# Nanobody mutations at the interface with a YlxR family protein

The target was a YlxR family protein from the Terrabacteria group: MRNNKIPMRSCVGCREKKEKKDLLRIVRTPDMEIKIDPKGKAPGRGAYLCKKEECLHKAIKNKNLSRALEMELSDDLIVELNNQVLKHE

The starting nanobody, numbered sequentially along its chain, was: QLQLVESGGGLVQAGGSLRLSCTASGSTYSMGWFRQGPGKEREFVAYILILFGDTYYADSVKGRFTISRDNAKNTLYLQMNSLKSEDTAVYYCAAFLRRGGRGYEVWGKGTRVTVSS

Modelled complex:
């Protein structure tokens, strides 16, 4: 019997498990930049979010995103992330 | 087409105040102010998330500038207090919106603020 394993990740905003393909990966790269990684292949420490403004907002307010990336999020970065989440939905 | 129209720029002495306005002709998801000083790159100033009401500010303006929005008039404001010469710039209103299932940014033409010492 074949093992059909679907990669699952938890959204750091809502904490729900979803298929990895339905989430956006946000990554802190080895040179300490934060960016969206839509293909999931960039090197670095990653966190996953639903493609919803609500989930990003929750993850910021509860500090789950900064904790997962081990990096403080400046206001200008938060604004950039929010607009990029809206683009990728 | 969605338009963003800024107003309220002008010449002001250091320590003074101005209020910028930006009227949007359609629905927006988020709105903000950016500025470009002489010989500088455009930089973030202030932003508001429409759904949540949360506000964000560049460190250089925190405590001096206040962003707000009148939802009934679809108008964004930037109250600028304790102005400094380094606040001299063209100030742009920007908004993120969706039409036809597509998301994009829209920018106004800018309003000039000059702070004299």

All structures and changes in binding described here were computed, not measured.

## The strands flanking CDR2

The first trial made the mutation Y56L in a binder tyrosine that lay against target D75, I78 and V79. Y56L weakened predicted binding. Leucine reached the same residues, so the broader aromatic ring probably covered this helical surface better.

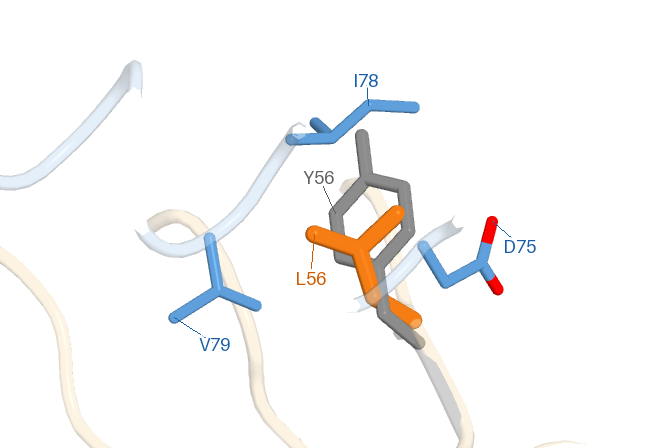
Y56L beside target D75, I78 and V79, with the old side chain gray, the new one orange and target residues blue. The close-ups each come from a single predicted structure, whose polar contacts are dashed; the text goes by what most predictions agree on, which may be fewer bonds.

L49F enlarged a binder leucine that rested on target N82. Modelled in complex with the target, the variant seemed a weaker binder than the starting design. The ring added contacts with target E53 and H57, but binder F52 lost touch with E53, suggesting that the extra bulk disturbed its neighbors.

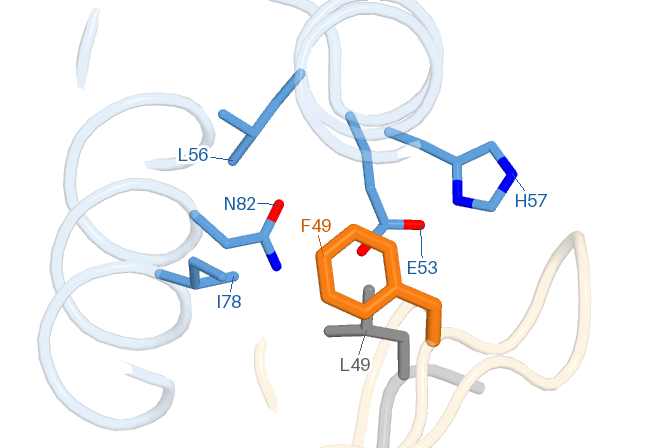
L49F among target E53, L56, H57, I78 and N82.

## Charged side chains around CDR2 and CDR3

D54Y+R98Q removed two charges. Binder D54 had formed a hydrogen bond to target H57 and a salt bridge with K61, while binder R98 had bonded to the backbone of target L86 and paired with E89. The variant behaved as a severely compromised binder in the prediction. It could not be placed reliably on the target, so no contacts explained the loss, and neither mutation could be blamed alone.

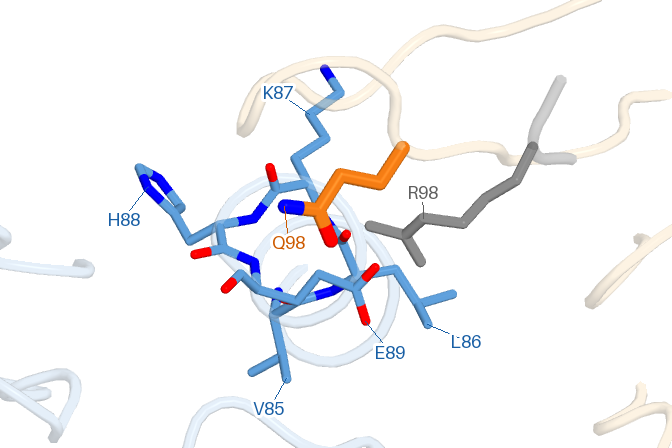
R98Q near target V85 to E89, with the variant superimposed on the earlier design's pose.

L51R changed a binder leucine that had no consistent contact with the target. When it was introduced, the model showed tighter binding, and the variant became the current lead. The arginine formed a salt bridge with target E54, so a positive charge probably suited this acidic stretch of helix.

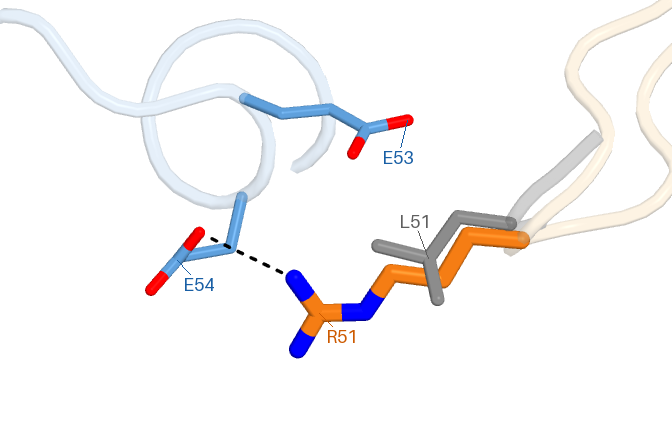
L51R beside target E53 and E54.

D54I replaced the binder aspartate that engaged target H57 and K61. Following this mutation, the complex was predicted to be far less stable. Isoleucine only grazed H57. Its hydrocarbon side chain could neither accept a hydrogen bond nor pair with lysine, which likely explained the loss.

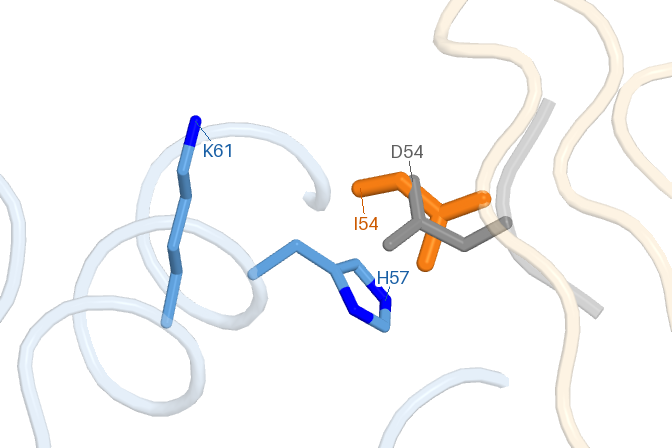
D54I facing target H57 and K61.

L49K put a charge where the binder leucine had met target N82. Once it was made, the modelled interaction was undermined, although the lysine formed a salt bridge with target E53 and a hydrogen bond to N82. These contacts did not explain the result, but stripping water from the charge may have cost more than they returned.

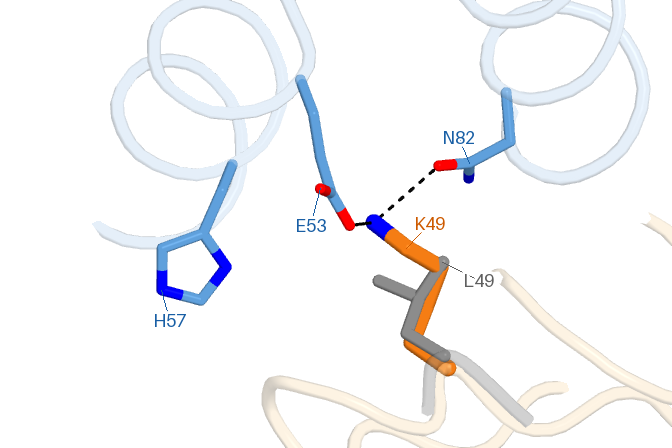
L49K among target E53, H57 and N82.

R98H altered a binder arginine that, in the current lead, lay against target L86 and E89 and hydrogen-bonded to their backbones. R98H had essentially no effect on predicted binding and was not kept. Histidine retained the bond to L86 and the contact with E89, suggesting that arginine's length and charge were dispensable.

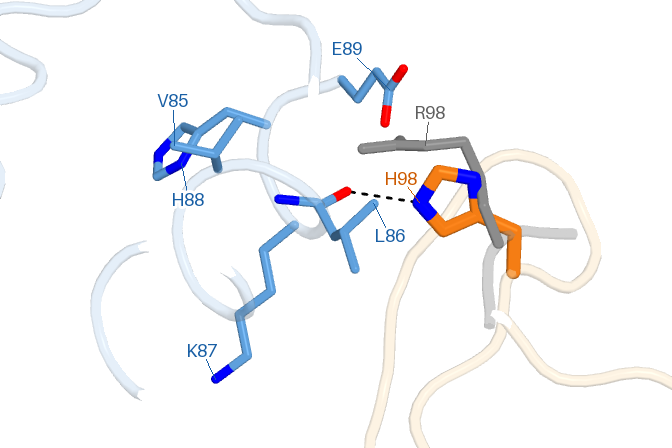
R98H alongside target V85 to E89.

D54T+Y104I changed both the binder's partner for target H57 and K61 and a tyrosine with no persistent target contact. In the model, this variant seemed a much weaker binder. Threonine scarcely reached H57, and binder I104 found no steady partner. Losing the carboxylate was the likelier cause, given D54I, although Y104I was never tested alone.

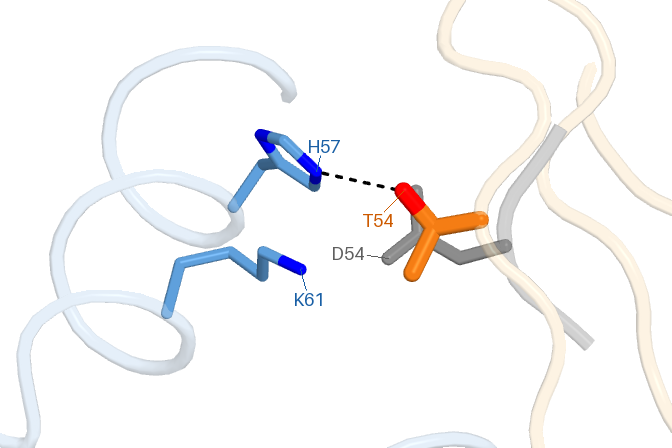
D54T facing target H57 and K61.

## Aromatic side chains near target H57 and L86

F52S removed a binder ring that lay across target E53, E54 and H57. The variant was predicted to be a badly compromised binder. Serine made no lasting contact, and the links from binder R51 to target E54 and from binder D54 to target H57 also disappeared. The ring probably both covered the helix and positioned its polar neighbors.

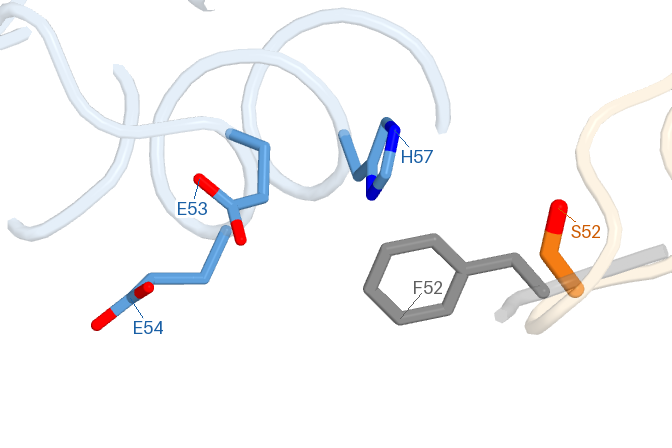
F52S beside target E53, E54 and H57.

F96A truncated the binder phenylalanine that sat against target N83 and L86. Introducing it gave far looser computed binding. Alanine fell short of the target, and binder R98 lost its bond to the L86 backbone and its contact with target E89. This ring, too, appeared to support nearby interactions.

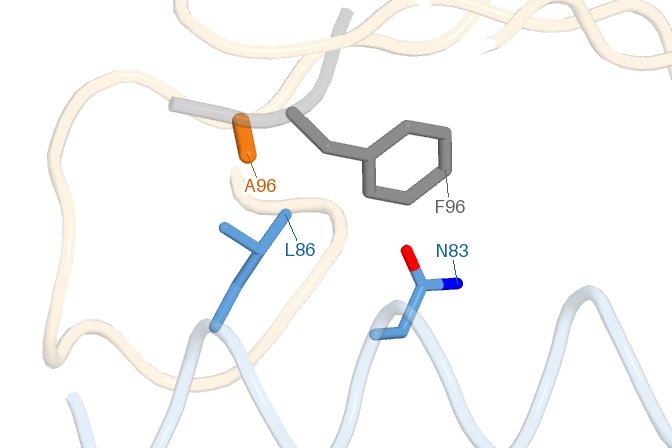
F96A opposite target N83 and L86.

F52Q+D54Q replaced the binder ring on target E53, E54 and H57 along with the aspartate that held target H57 and K61. Following these mutations, the modelled complex was much less stable. Binder Q52 touched H57 and hydrogen-bonded to it and to E53, while binder Q54 had no steady partner. The new bonds apparently could not offset the combined loss of ring and charge.

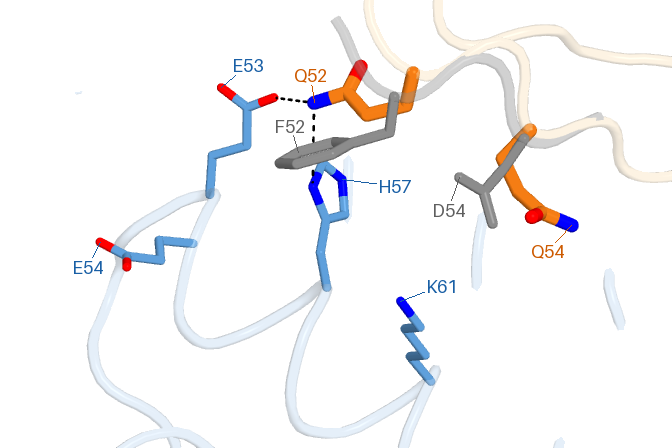
F52Q+D54Q with target E53, E54, H57 and K61.

G103Y added a side chain where the binder's glycine had only brushed target K87. Once it was made, the predicted interaction was strengthened, and G103Y joined L51R in the current lead. The tyrosine settled against target L86 and K87, and binder R98 gained a hydrogen bond to the K87 backbone. The ring probably helped by covering the leucine and the nonpolar stem of the lysine.

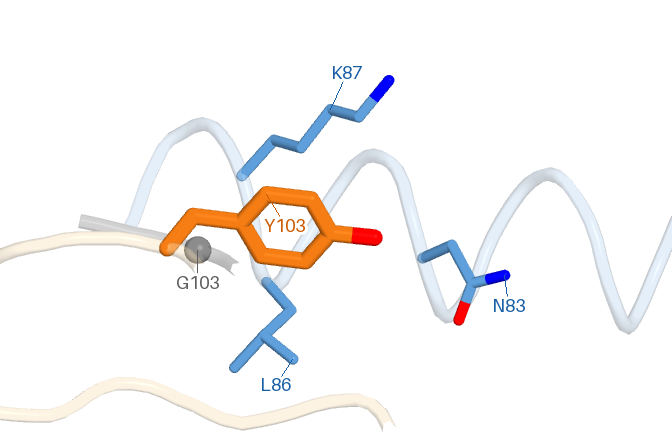
G103Y near target N83, L86 and K87.

D54F exchanged the binder aspartate bonded to target H57 and K61 for a ring. It greatly weakened predicted binding. Phenylalanine touched both residues without forming polar bonds, and binder R51 lost its salt bridge to target E54. As the other substitutions here suggested, the site seemed to need a carboxylate more than mere contact.

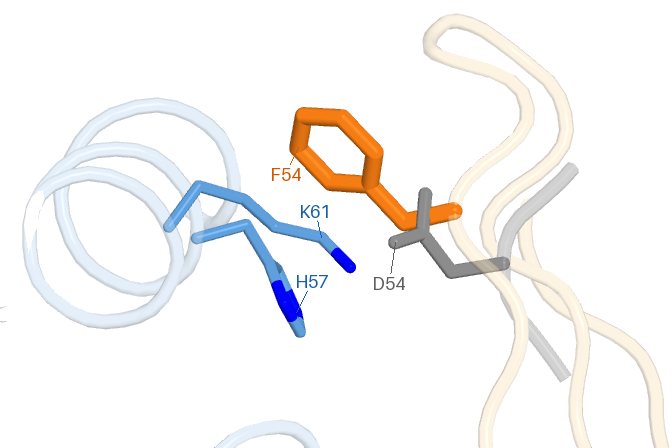
D54F facing target H57 and K61.

## The surface around target E53 and N82

Y29R+L49V changed two binder residues that touched target N82. The tyrosine had also hydrogen-bonded to N82 and lain against target E53 and L86. Modelled with the target, the variant seemed a stronger binder, and both mutations entered the current lead. Binder R29 kept the L86 contact and formed salt bridges with target E53 and E89, while binder V49 only skimmed E53 and N82. Binder Y47 gained a hydrogen bond to N82. Charge pairing was a plausible cause, but the two mutations were not separated.

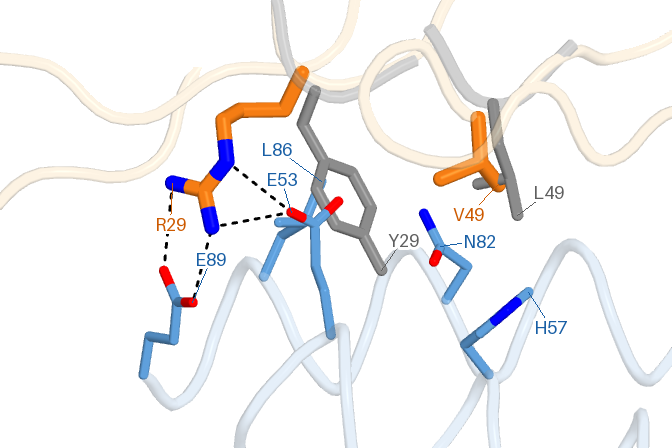
Y29R+L49V among target E53, H57, N82, L86 and E89.

S30T+R98N altered a binder serine in glancing contact with target N82, N83 and L86, and the arginine that touched target E89 and bonded to the L86 and K87 backbones. The variant was predicted to be about equivalent to the current lead and was set aside. Threonine remained peripheral. Asparagine, like histidine earlier, kept the L86 bond and the E89 contact, which may have been all this position required.

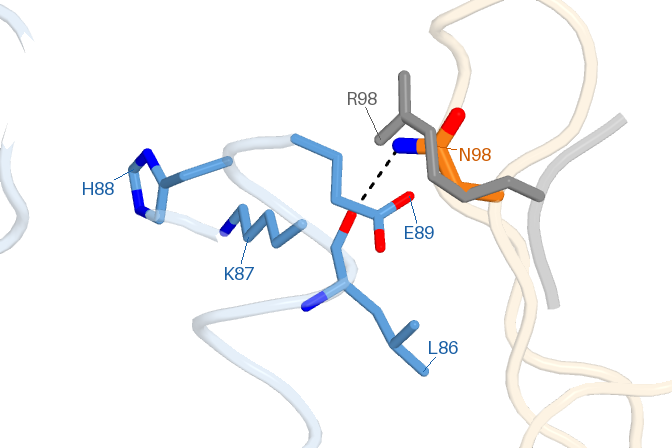
R98N alongside target L86, K87, H88 and E89.

F52Y added a hydroxyl to the binder ring covering target E53, E54 and H57. With it introduced, computed binding held steady, and the current lead was retained. Tyrosine still covered E53 and H57, consistent with the ring being what mattered. The salt bridge from binder R51 to target E54 vanished without evident cost, a caution against judging a design by any single contact.

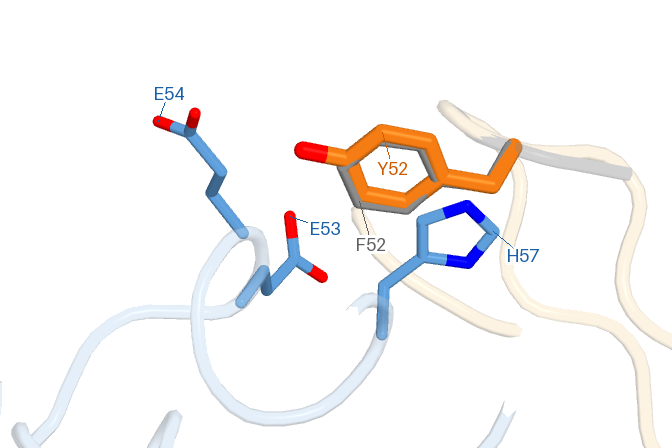
F52Y beside target E53, E54 and H57.

Y47L replaced a binder tyrosine that lay on target V79, N82 and N83 and hydrogen-bonded to both asparagines. Following Y47L, the predicted complex was about equally stable, so the tyrosine stayed. Leucine kept only the V79 contact, while binder S30 gained a hydrogen bond to N82. The tyrosine's polar bonds were apparently either minor or compensated.

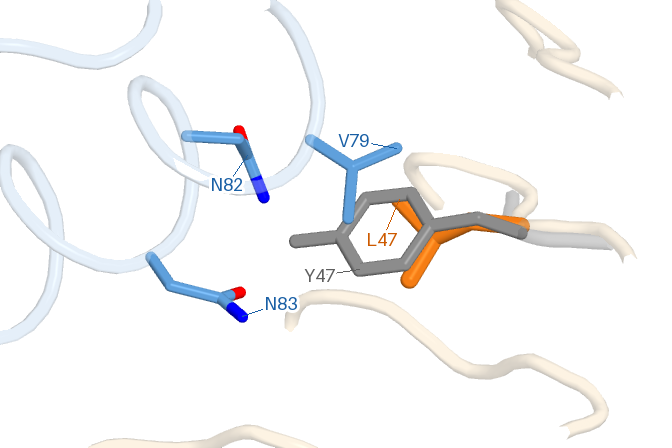
Y47L opposite target V79, N82 and N83.

V49P changed the binder valine that lightly touched target E53 and N82. Once it was made, the modelled interaction was undermined. Proline hardly reached N82, and contacts from binder Y47 to target N83 and from binder Y56 to target V79 were lost. Proline's constrained backbone and missing amide hydrogen may have distorted the strand supporting them.

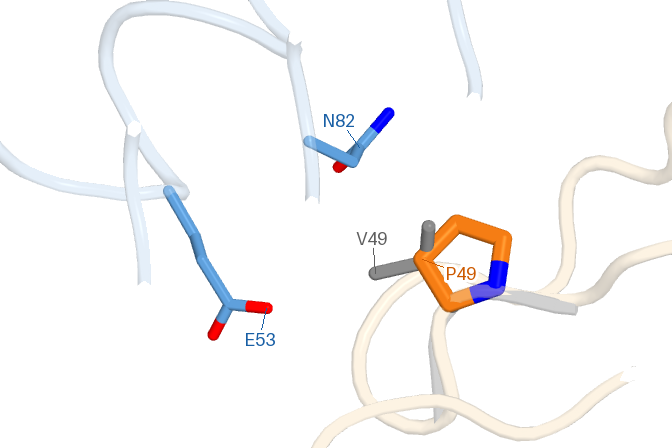
V49P near target E53 and N82.

R29E+Y47T reversed the binder charge paired with target E53 and E89 and shortened the tyrosine on target V79, N82 and N83. The combination weakened predicted binding. Glutamate touched target E53 and L86 but formed no salt bridges, and threonine kept only V79. Since Y47L had been tolerated, repulsion between acids was the likelier cause, although threonine may have contributed.

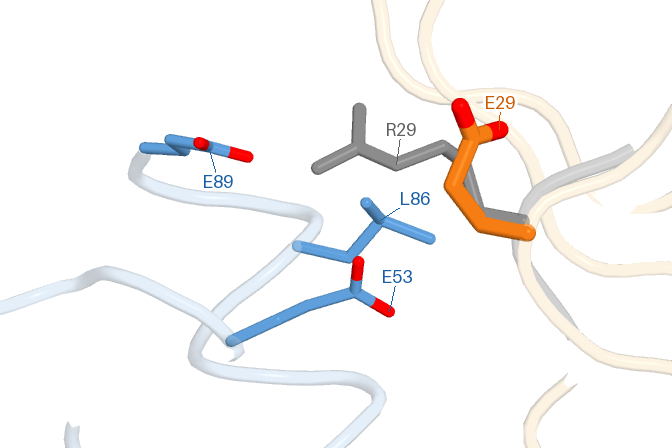
R29E among target E53, L86 and E89.

## The whole interface

The best design carried Y29R+L49V+L51R+G103Y. It was predicted to bind far better than the starting nanobody, and its interface was modelled with confidence.

Its sequence was: QLQLVESGGGLVQAGGSLRLSCTASGSTRSMGWFRQGPGKEREFVAYIVIRFGDTYYADSVKGRFTISRDNAKNTLYLQMNSLKSEDTAVYYCAAFLRRGGRYYEVWGKGTRVTVSS

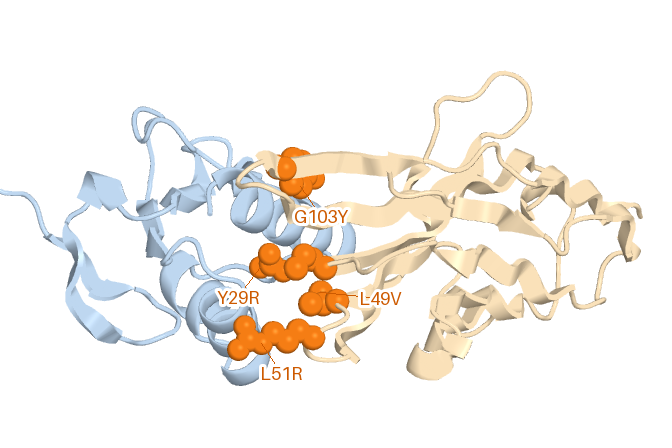
The final complex, with the target pale blue, the binder pale orange and the side chains that differ from the start as orange spheres.

The predictions most clearly favored three binder residues: aspartate at 54 facing target H57 and nearby K61, an aromatic ring at 52 over target E53 and H57, and phenylalanine at 96 against target N83. Every variant lacking one of these fared far worse. Tyrosine was preferred to leucine at binder position 56, which covered the target helix around D75 and V79 together with the untested binder residues F44, Y57 and K62.

Around this core, the predictions favored tyrosine at binder position 103 over target L86 and K87, arginine at 51 near target E54, and arginine at 29 between target E53 and E89, the last tested only with valine at 49. Binder position 98 accepted other polar residues that kept the bond to the target L86 backbone, and position 47 accepted leucine. The changes to avoid in the binder were replacing D54, removing the rings at 52, 56 or 96, placing phenylalanine, lysine or proline at 49, and probably putting an acid at 29.